# Predicted determinants of antibody binding to an actinomycete histidine phosphatase family protein

## The starting design and its footprint

The target was a histidine phosphatase family protein from Actinomycetota, and the binder was an antibody Fv with a heavy chain (HC) and a light chain (LC). Structures and outcomes alike were computed; no binding has been measured in the laboratory.

Target sequence: MELWLIRHALPVRIDGGAAPADPGLAAEGMEQADHLASWWAGFGADRVYSSPMRRAQDTARPLAAALDVEITTVASLREFDAHLPTYIPIEELRADPVAWQEAVDAWLSPEAEDSRQEFRRTVVATIDAIATDHRGERVAVVCHGGVINAYLSQVIDLPGTMFFEPAYTSVSRVLASDGYRQLVSLNETAHLGRLVLPSTAR

Starting design: VH: EVQLQQSGPELVKPGASVKMSCKASGYSLLLSELNWVKQSHGKSLEWIGRISLDSGNTFYNQKFKGKATLTVDKSSRTAHMELRSLTSADSALYFCVRVYQLMFVINEYWGQGTTVTVSS VL: DILLTQSPAILSVSPGERVSFSCRASQSVETLLHWYQQRTNGSPRLVIKYAKRLQSGIPSRFSGSGSGTDFTLSINSVESEDIADYYCQQIKQAPYTFGGGTKLEIK

Predicted complex (target, then binder):
Amino acid sequence: MELWLIRHALPVRIDGGAAPADPGLAAEGMEQADHLASWWAGFGADRVYSSPMRRAQDTARPLAAALDVEITTVASLREFDAHLPTYIPIEELRADPVAWQEAVDAWLSPEAEDSRQEFRRTVVATIDAIATDHRGERVAVVCHGGVINAYLSQVIDLPGTMFFEPAYTSVSRVLASDGYRQLVSLNETAHLGRLVLPSTAR
Amino acid sequence: EVQLQQSGPELVKPGASVKMSCKASGYSLLLSELNWVKQSHGKSLEWIGRISLDSGNTFYNQKFKGKATLTVDKSSRTAHMELRSLTSADSALYFCVRVYQLMFVINEYWGQGTTVTVSS
Amino acid sequence: DILLTQSPAILSVSPGERVSFSCRASQSVETLLHWYQQRTNGSPRLVIKYAKRLQSGIPSRFSGSGSGTDFTLSINSVESEDIADYYCQQIKQAPYTFGGGTKLEIK
């Protein structure tokens, strides 16, 4: 079977409220989601799974509609920070030298090792269960940068640190068979063409 | 090193207002969301609200709406809390707290507290 | 508001004994609960985060357990430096309420 691991499209920023932040897509994010659907639906997929978070659901919706399939929502596909009341897109962190240094220090911190491994174990179990349930099929999984890194680091035998930044609506493909996982491709964005993205603009 | 420096003790009369400060250093304004906590006589802790040092956006505990006003001066990296219409019930120790949650790193940095005494 | 009830109000134990602090939430907070220690004249400091994760720099004799509504902080061999007030706080939703505290005394 083949997995399409898809990062949600560009979301809006949320400054803290009473409840955990659950941003929807920015205007550019809606365009990204439409381009994802137009390009990738043409290859065909049998199933669409999604994180319950609004940004993932909104990204999955055009793709699922184009494929004429329903979205299966799975709670354990949530990002590791789903409980936080504030959402800051990674591009804003990267553009602020002090914030970026704090983010790099957090990514490399041994302090959170147990939490990183627990998250990774949960994600791996979740996505491997999806692969087992869909032998011979092609399945899109719309989720988050942390989820994609957690799963793919297991596939390529890395220590589970954030090893790359998936672009918004990027597709990373894995072939899965009995006890075997092969990374086919990483971070595909051909469907975006010449779209200028805040995180990838030069 | 992350540091929160709060303003000194305040002795004020009933009905007056008081404004205290919390100066933040050693971290980004973008990641600087300060919480305020009241500790009353008898050691009771109450969350008052929070403010983003970057945007100035606030969120209040309903109990403290109308009593507390949170503001920020980005150029000096200083947050302020004003308490108005003071009564003896407002006599307490007030903490500013930075909650740092990025990736899997979770830490809290507490200021030393500002004592407010409302005397008749 | 989510109410946190701590019990007992005072724990009085001998050095080297095991002690447990109880915190009960009025509704599920999942694992979104922190434990704090406050020594006399000090600021609160984080001891256990997210119900069970030991804060860096806190001795391994401290541990946390529980999820949902019932939470426990434990010290497996109490030392004199552990004399303090202990508070739980939920961080699931604002207002981020605290428990009433438990005072630890050494006989």

Binder residues carry the prefix HC or LC, and residues without one belong to the target. Numbering is sequential along each chain.

In the starting model, the heavy chain supplied most of the interface. CDR-H1 lay against a helical patch of I88, E92, L93, V98 and A99. CDR-H2 met the loop from R13 to A18, pairing HC D54 with R13 and placing HC R50 against G16, G17 and P85. CDR-H3 put HC L102, M103 and F104 among F80, A103, A106, W107 and F119, while HC R98 formed a salt bridge with E102. The light chain covered the edge, touching A18, H83, E111 and S115.

## CDR-H1 and the CDR-H3 aromatic position

The first step combined HC L30I/S55E/Y100F and was computed to be neither favorable nor unfavorable, so the starting design remained the incumbent. HC I30 kept I88, E92 and A99 but exchanged L93 for D96. HC E55 gave up a hydrogen bond to D15 for a salt bridge with R13, and HC F100 lost the hydrogen bond to the E102 backbone while still packing there. The acidic HC E55 also sat near acidic D15, which may have offset its new salt bridge.

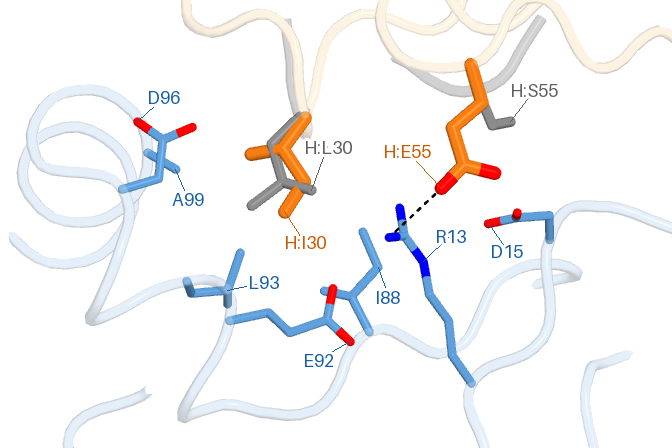
Close-up of HC L30I/S55E with target residues R13, D15, I88, E92, L93, D96 and A99; old side chains are gray, new ones orange and target residues blue. The close-ups each come from a single predicted structure, whose polar contacts are dashed; the discussion ignores those that don't recur across predictions.

The next step, HC F104Y/LC K49L, was predicted to bind about as well as the incumbent, which was retained. HC Y104 still packed on F80, S115, R116 and F119, losing only A112. LC L49 lost the salt bridge that LC K49 had made with E111. Retention of the aromatic ring probably preserved most of the packing.

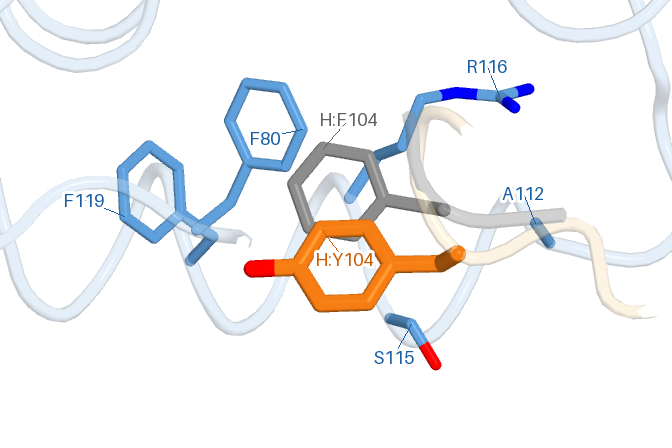
Close-up of HC F104Y with target residues F80, A112, S115, R116 and F119.

With HC S28K/F104Q, the design became a poorer predicted binder and was not carried forward. HC S28 had bonded to D96 and E102 and packed on V98 and A99; HC K28 made only slight contact in that area. HC Q104 likewise kept just a light touch on F80 and S115, and the salt bridge from HC R98 to E102 disappeared. A polar, non-aromatic side chain probably suited the F80 and F119 surroundings badly, although the two substitutions were not separated.

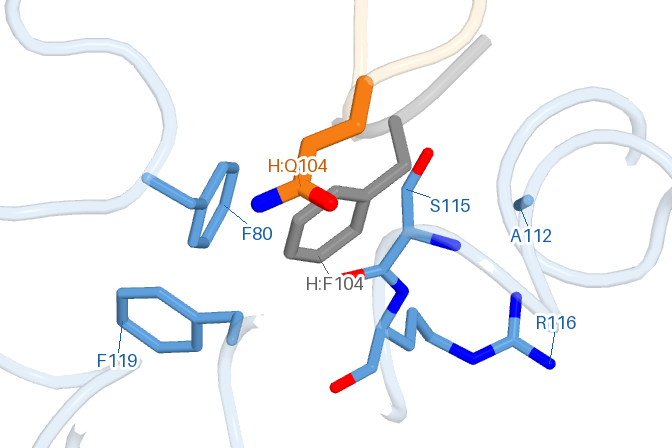
Close-up of HC F104Q with target residues F80, A112, S115, R116 and F119.

## The light-chain edge and CDR-H2

HC Y27I/LC Y50W was computed to make no clear difference, and the incumbent stayed in place. HC Y27 had brushed V98 and E102, and HC I27 touched nothing steadily. LC W50 still packed on H83 but lost the hydrogen bond of LC Y50. The surviving aromatic contact may have made up for that loss.

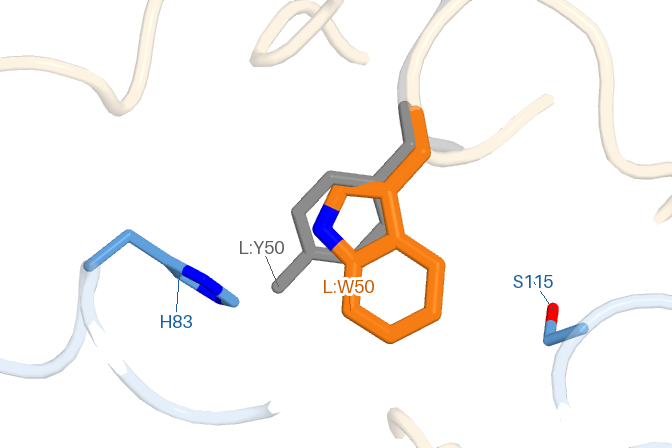
Close-up of LC Y50W with target residues H83 and S115.

HC R50M/LC K92I was computed to be unfavorable and was discarded. HC R50 had packed on G16 and P85 and hydrogen-bonded to the backbone of G17; HC M50 only grazed G17. LC I92 touched P20 as weakly as LC K92 had. The change at HC 50 is therefore the likelier cause, since methionine cannot replace arginine's polar contact.

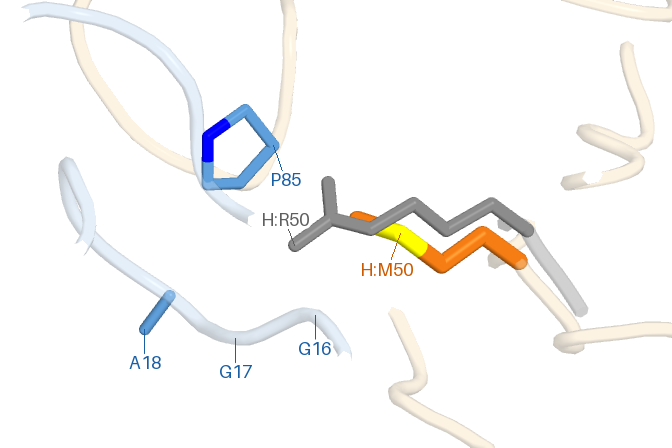
Close-up of HC R50M with target residues G16, G17, A18 and P85.

HC L30I/S52R was a better predicted binder and became the new incumbent. HC I30 packed on I88, E92 and D96. HC S52 had made no steady contact, and HC R52 came close to R13, a pairing of like charges that would not be expected to help. The hydrogen bond from HC E33 to T86 was lost, while HC S28 gained one to E102. The contacts do not account clearly for the gain.

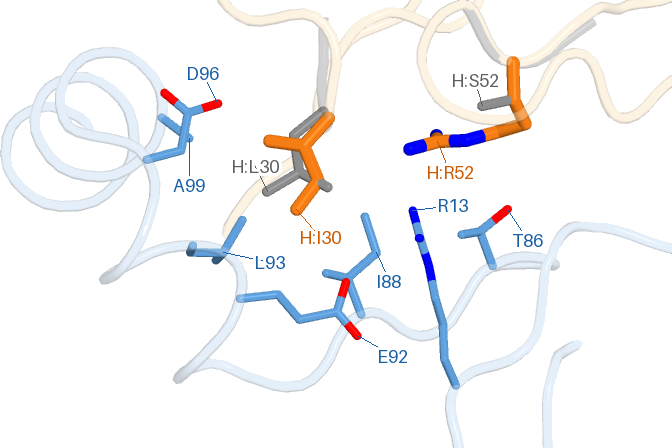
Close-up of HC L30I/S52R with target residues R13, T86, I88, E92, L93, D96 and A99.

## The CDR-H3 hydrophobic contacts

HC F59W/L102I/F104L was a poorer predicted binder than the incumbent, which was kept. HC W59 held the same contacts with G17 and A18 as HC F59. HC I102 kept A103 but lost A106, and HC L104 gained W107 while losing A112 and F119. Loss of the aromatic ring at HC 104 may have contributed, but three substitutions changed together.

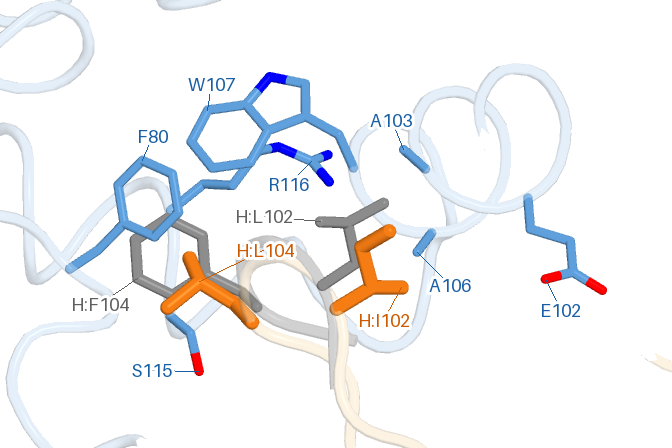
Close-up of HC F104L/L102I with target residues F80, E102, A103, A106, W107, S115 and R116.

HC R52L/M103L was also computed to be unfavorable, leaving the incumbent unchanged. HC L103 packed on F80, A106 and W107 exactly as HC M103 had. HC L52 moved from the vicinity of R13 to pack on D15, where a nonpolar side chain is a doubtful match for an acid. That may explain part of the result.

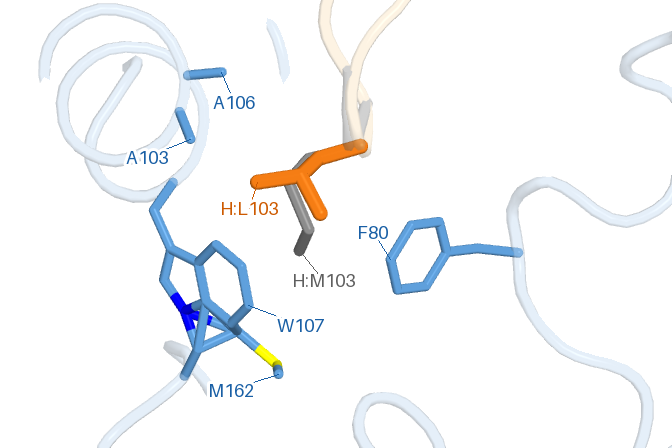
Close-up of HC M103L with target residues F80, A103, A106, W107 and M162.

## The H83 contact and CDR-L3

HC Q101E/LC Q93L was computed to be favorable by a large margin and became the incumbent. HC E101 retained the hydrogen bond to H83 and the packing on L84 that HC Q101 had made. LC Q93 had barely met A18, whereas LC L93 packed on both A18 and A19. Matching a nonpolar side chain to two alanines is a plausible source of benefit, as is an acid beside H83, but the pair was never split.

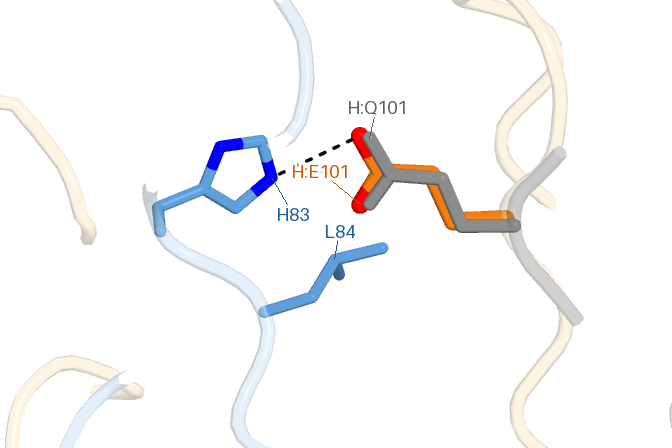
Close-up of HC Q101E with target residues H83 and L84.

HC S55T/F104W brought no clear change in predicted binding, so the incumbent was retained. HC T55 touched R13 and D15 only lightly. HC W104 covered the same residues as HC F104 and added A112, consistent with another aromatic ring being tolerated there.

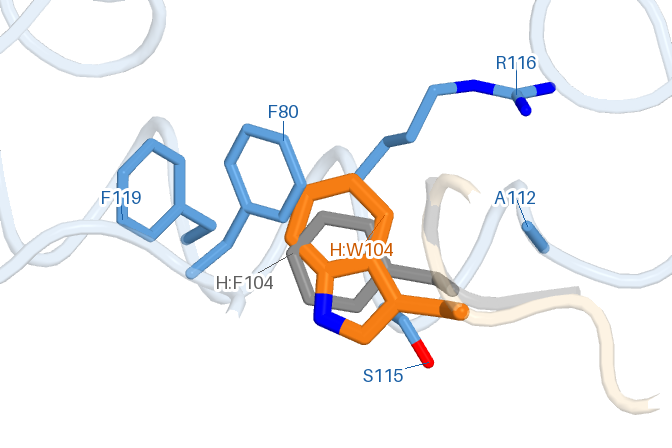
Close-up of HC F104W with target residues F80, A112, S115, R116 and F119.

HC I30K/E101T was a poorer predicted binder and was dropped. HC K30 gained a salt bridge with E92 but lost packing on I88, L93 and A99, and it lay near like-charged R13. HC T101 still packed on L84 without the hydrogen bond to H83. Either loss could have outweighed the new salt bridge.

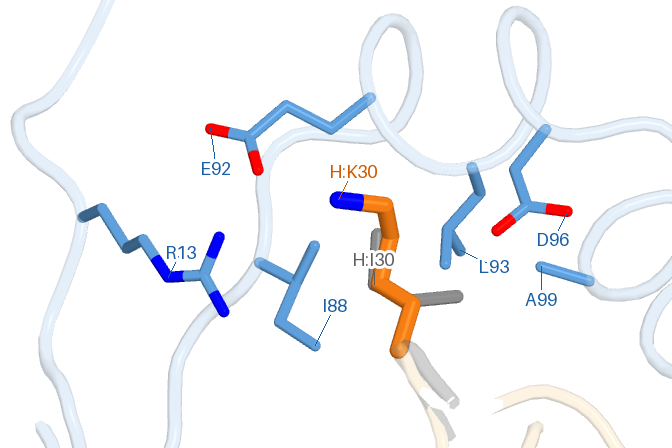
Close-up of HC I30K with target residues R13, I88, E92, L93, D96 and A99.

## The CDR-H2 loop and chain junction

HC S55V/F59Y/LC Y96V was computed to be unfavorable, and the incumbent stood. HC V55 packed on D15, HC Y59 kept G17 and A18, and LC V96 lost the light contacts of LC Y96 with G17, A18 and P85. LC L93 also lost A19. Placing nonpolar valine against acidic D15 may have been one cost among several.

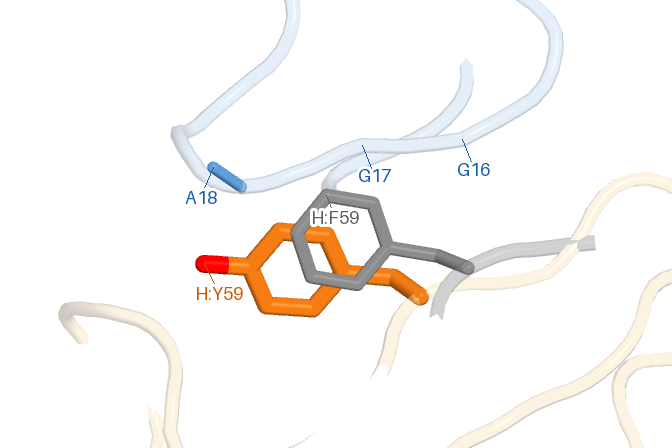
Close-up of HC F59Y with target residues G16, G17 and A18.

HC L102F/N107T/LC L93S gave a poorer predicted binder, and none of it was carried forward. HC F102 added L93 to its packing on A103 and A106, but HC M103 lost A106. HC T107 lost a faint contact with E111. LC S93 exchanged packing on A18 and A19 for a hydrogen bond to the A18 backbone, perhaps a poor trade beside alanines.

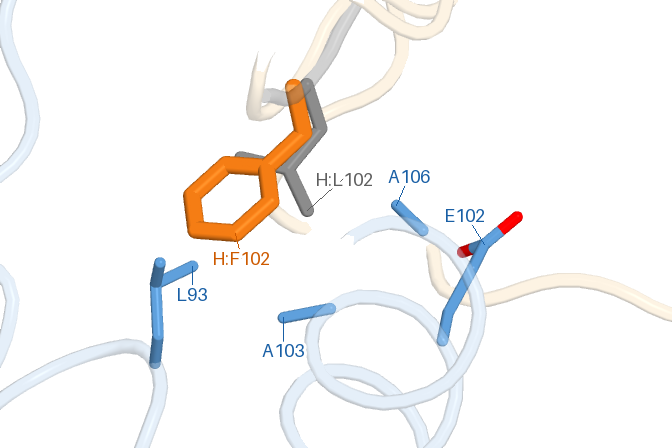
Close-up of HC L102F with target residues L93, E102, A103 and A106.

## The acidic patch around E102 and E118

HC S32H/Y100R/F104W was a better predicted binder and replaced the incumbent. HC H32 gained a hydrogen bond to E102, where HC S32 had made no steady contact, and HC R100 formed a salt bridge with E102 in place of the one lost from HC R98. HC W104 again added A112. LC K52 and R53 gained salt bridges with E118, while LC Y50 lost H83. Added polar and charged contacts with acidic residues probably helped, though the step does not isolate any one substitution.

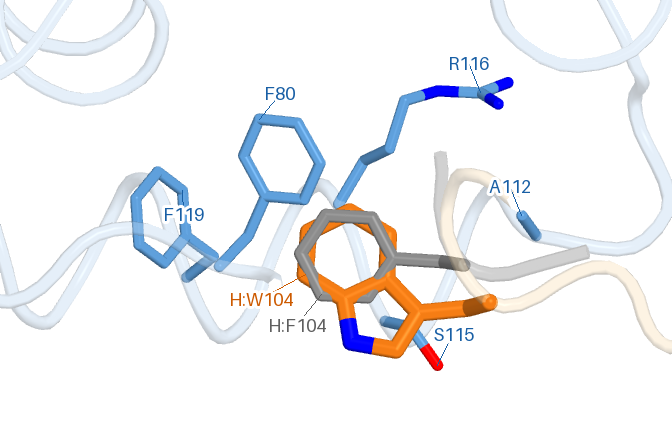
Close-up of HC F104W with target residues F80, A112, S115, R116 and F119.

## The final complex and what the target favors

This last incumbent was the overall best, and a far better predicted binder than the starting design. It carried HC L30I/S32H/S52R/Y100R/Q101E/F104W and LC Q93L.

Final design: VH: EVQLQQSGPELVKPGASVKMSCKASGYSLILHELNWVKQSHGKSLEWIGRIRLDSGNTFYNQKFKGKATLTVDKSSRTAHMELRSLTSADSALYFCVRVRELMWVINEYWGQGTTVTVSS VL: DILLTQSPAILSVSPGERVSFSCRASQSVETLLHWYQQRTNGSPRLVIKYAKRLQSGIPSRFSGSGSGTDFTLSINSVESEDIADYYCQQIKLAPYTFGGGTKLEIK

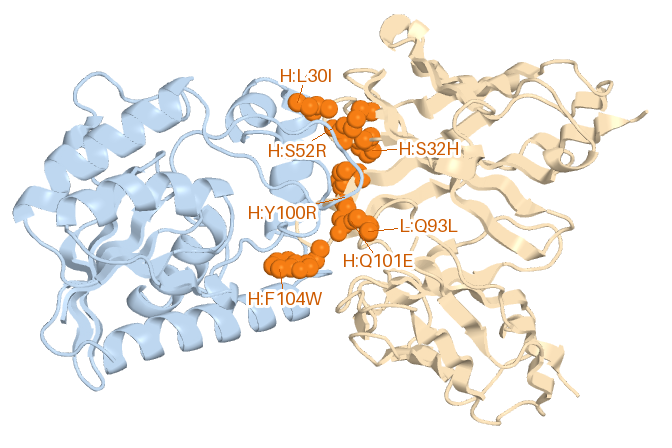
The whole final complex, with the target pale blue, the binder pale orange and the side chains that differ from the start shown as orange spheres.

The predictions favored a binder that joined a nonpolar core to charged and polar contacts around it. HC 104 called for an aromatic side chain: phenylalanine, tyrosine and tryptophan were all compatible with good predictions, whereas the sets containing glutamine or leucine fared worse. HC L102 and M103 are best kept, although their replacements were tested only in combination. At HC 30, leucine or isoleucine suited the helical patch better than lysine appeared to.

Around the core, arginine at HC 50 was favored for the G17 backbone and P85, and basic or polar groups at HC 32 and 100 suited E102. HC E101 beside H83 and LC L93 against A18 and A19 belonged to the step with the largest gain, but their shares remain unknown. HC R52 was likewise favored without a clear contact-based reason. At HC 55, serine, threonine and glutamate were tolerated, while valine appeared only in a poorer set. The main things to avoid are nonpolar side chains against D15, and loss of the aromatic ring at HC 104.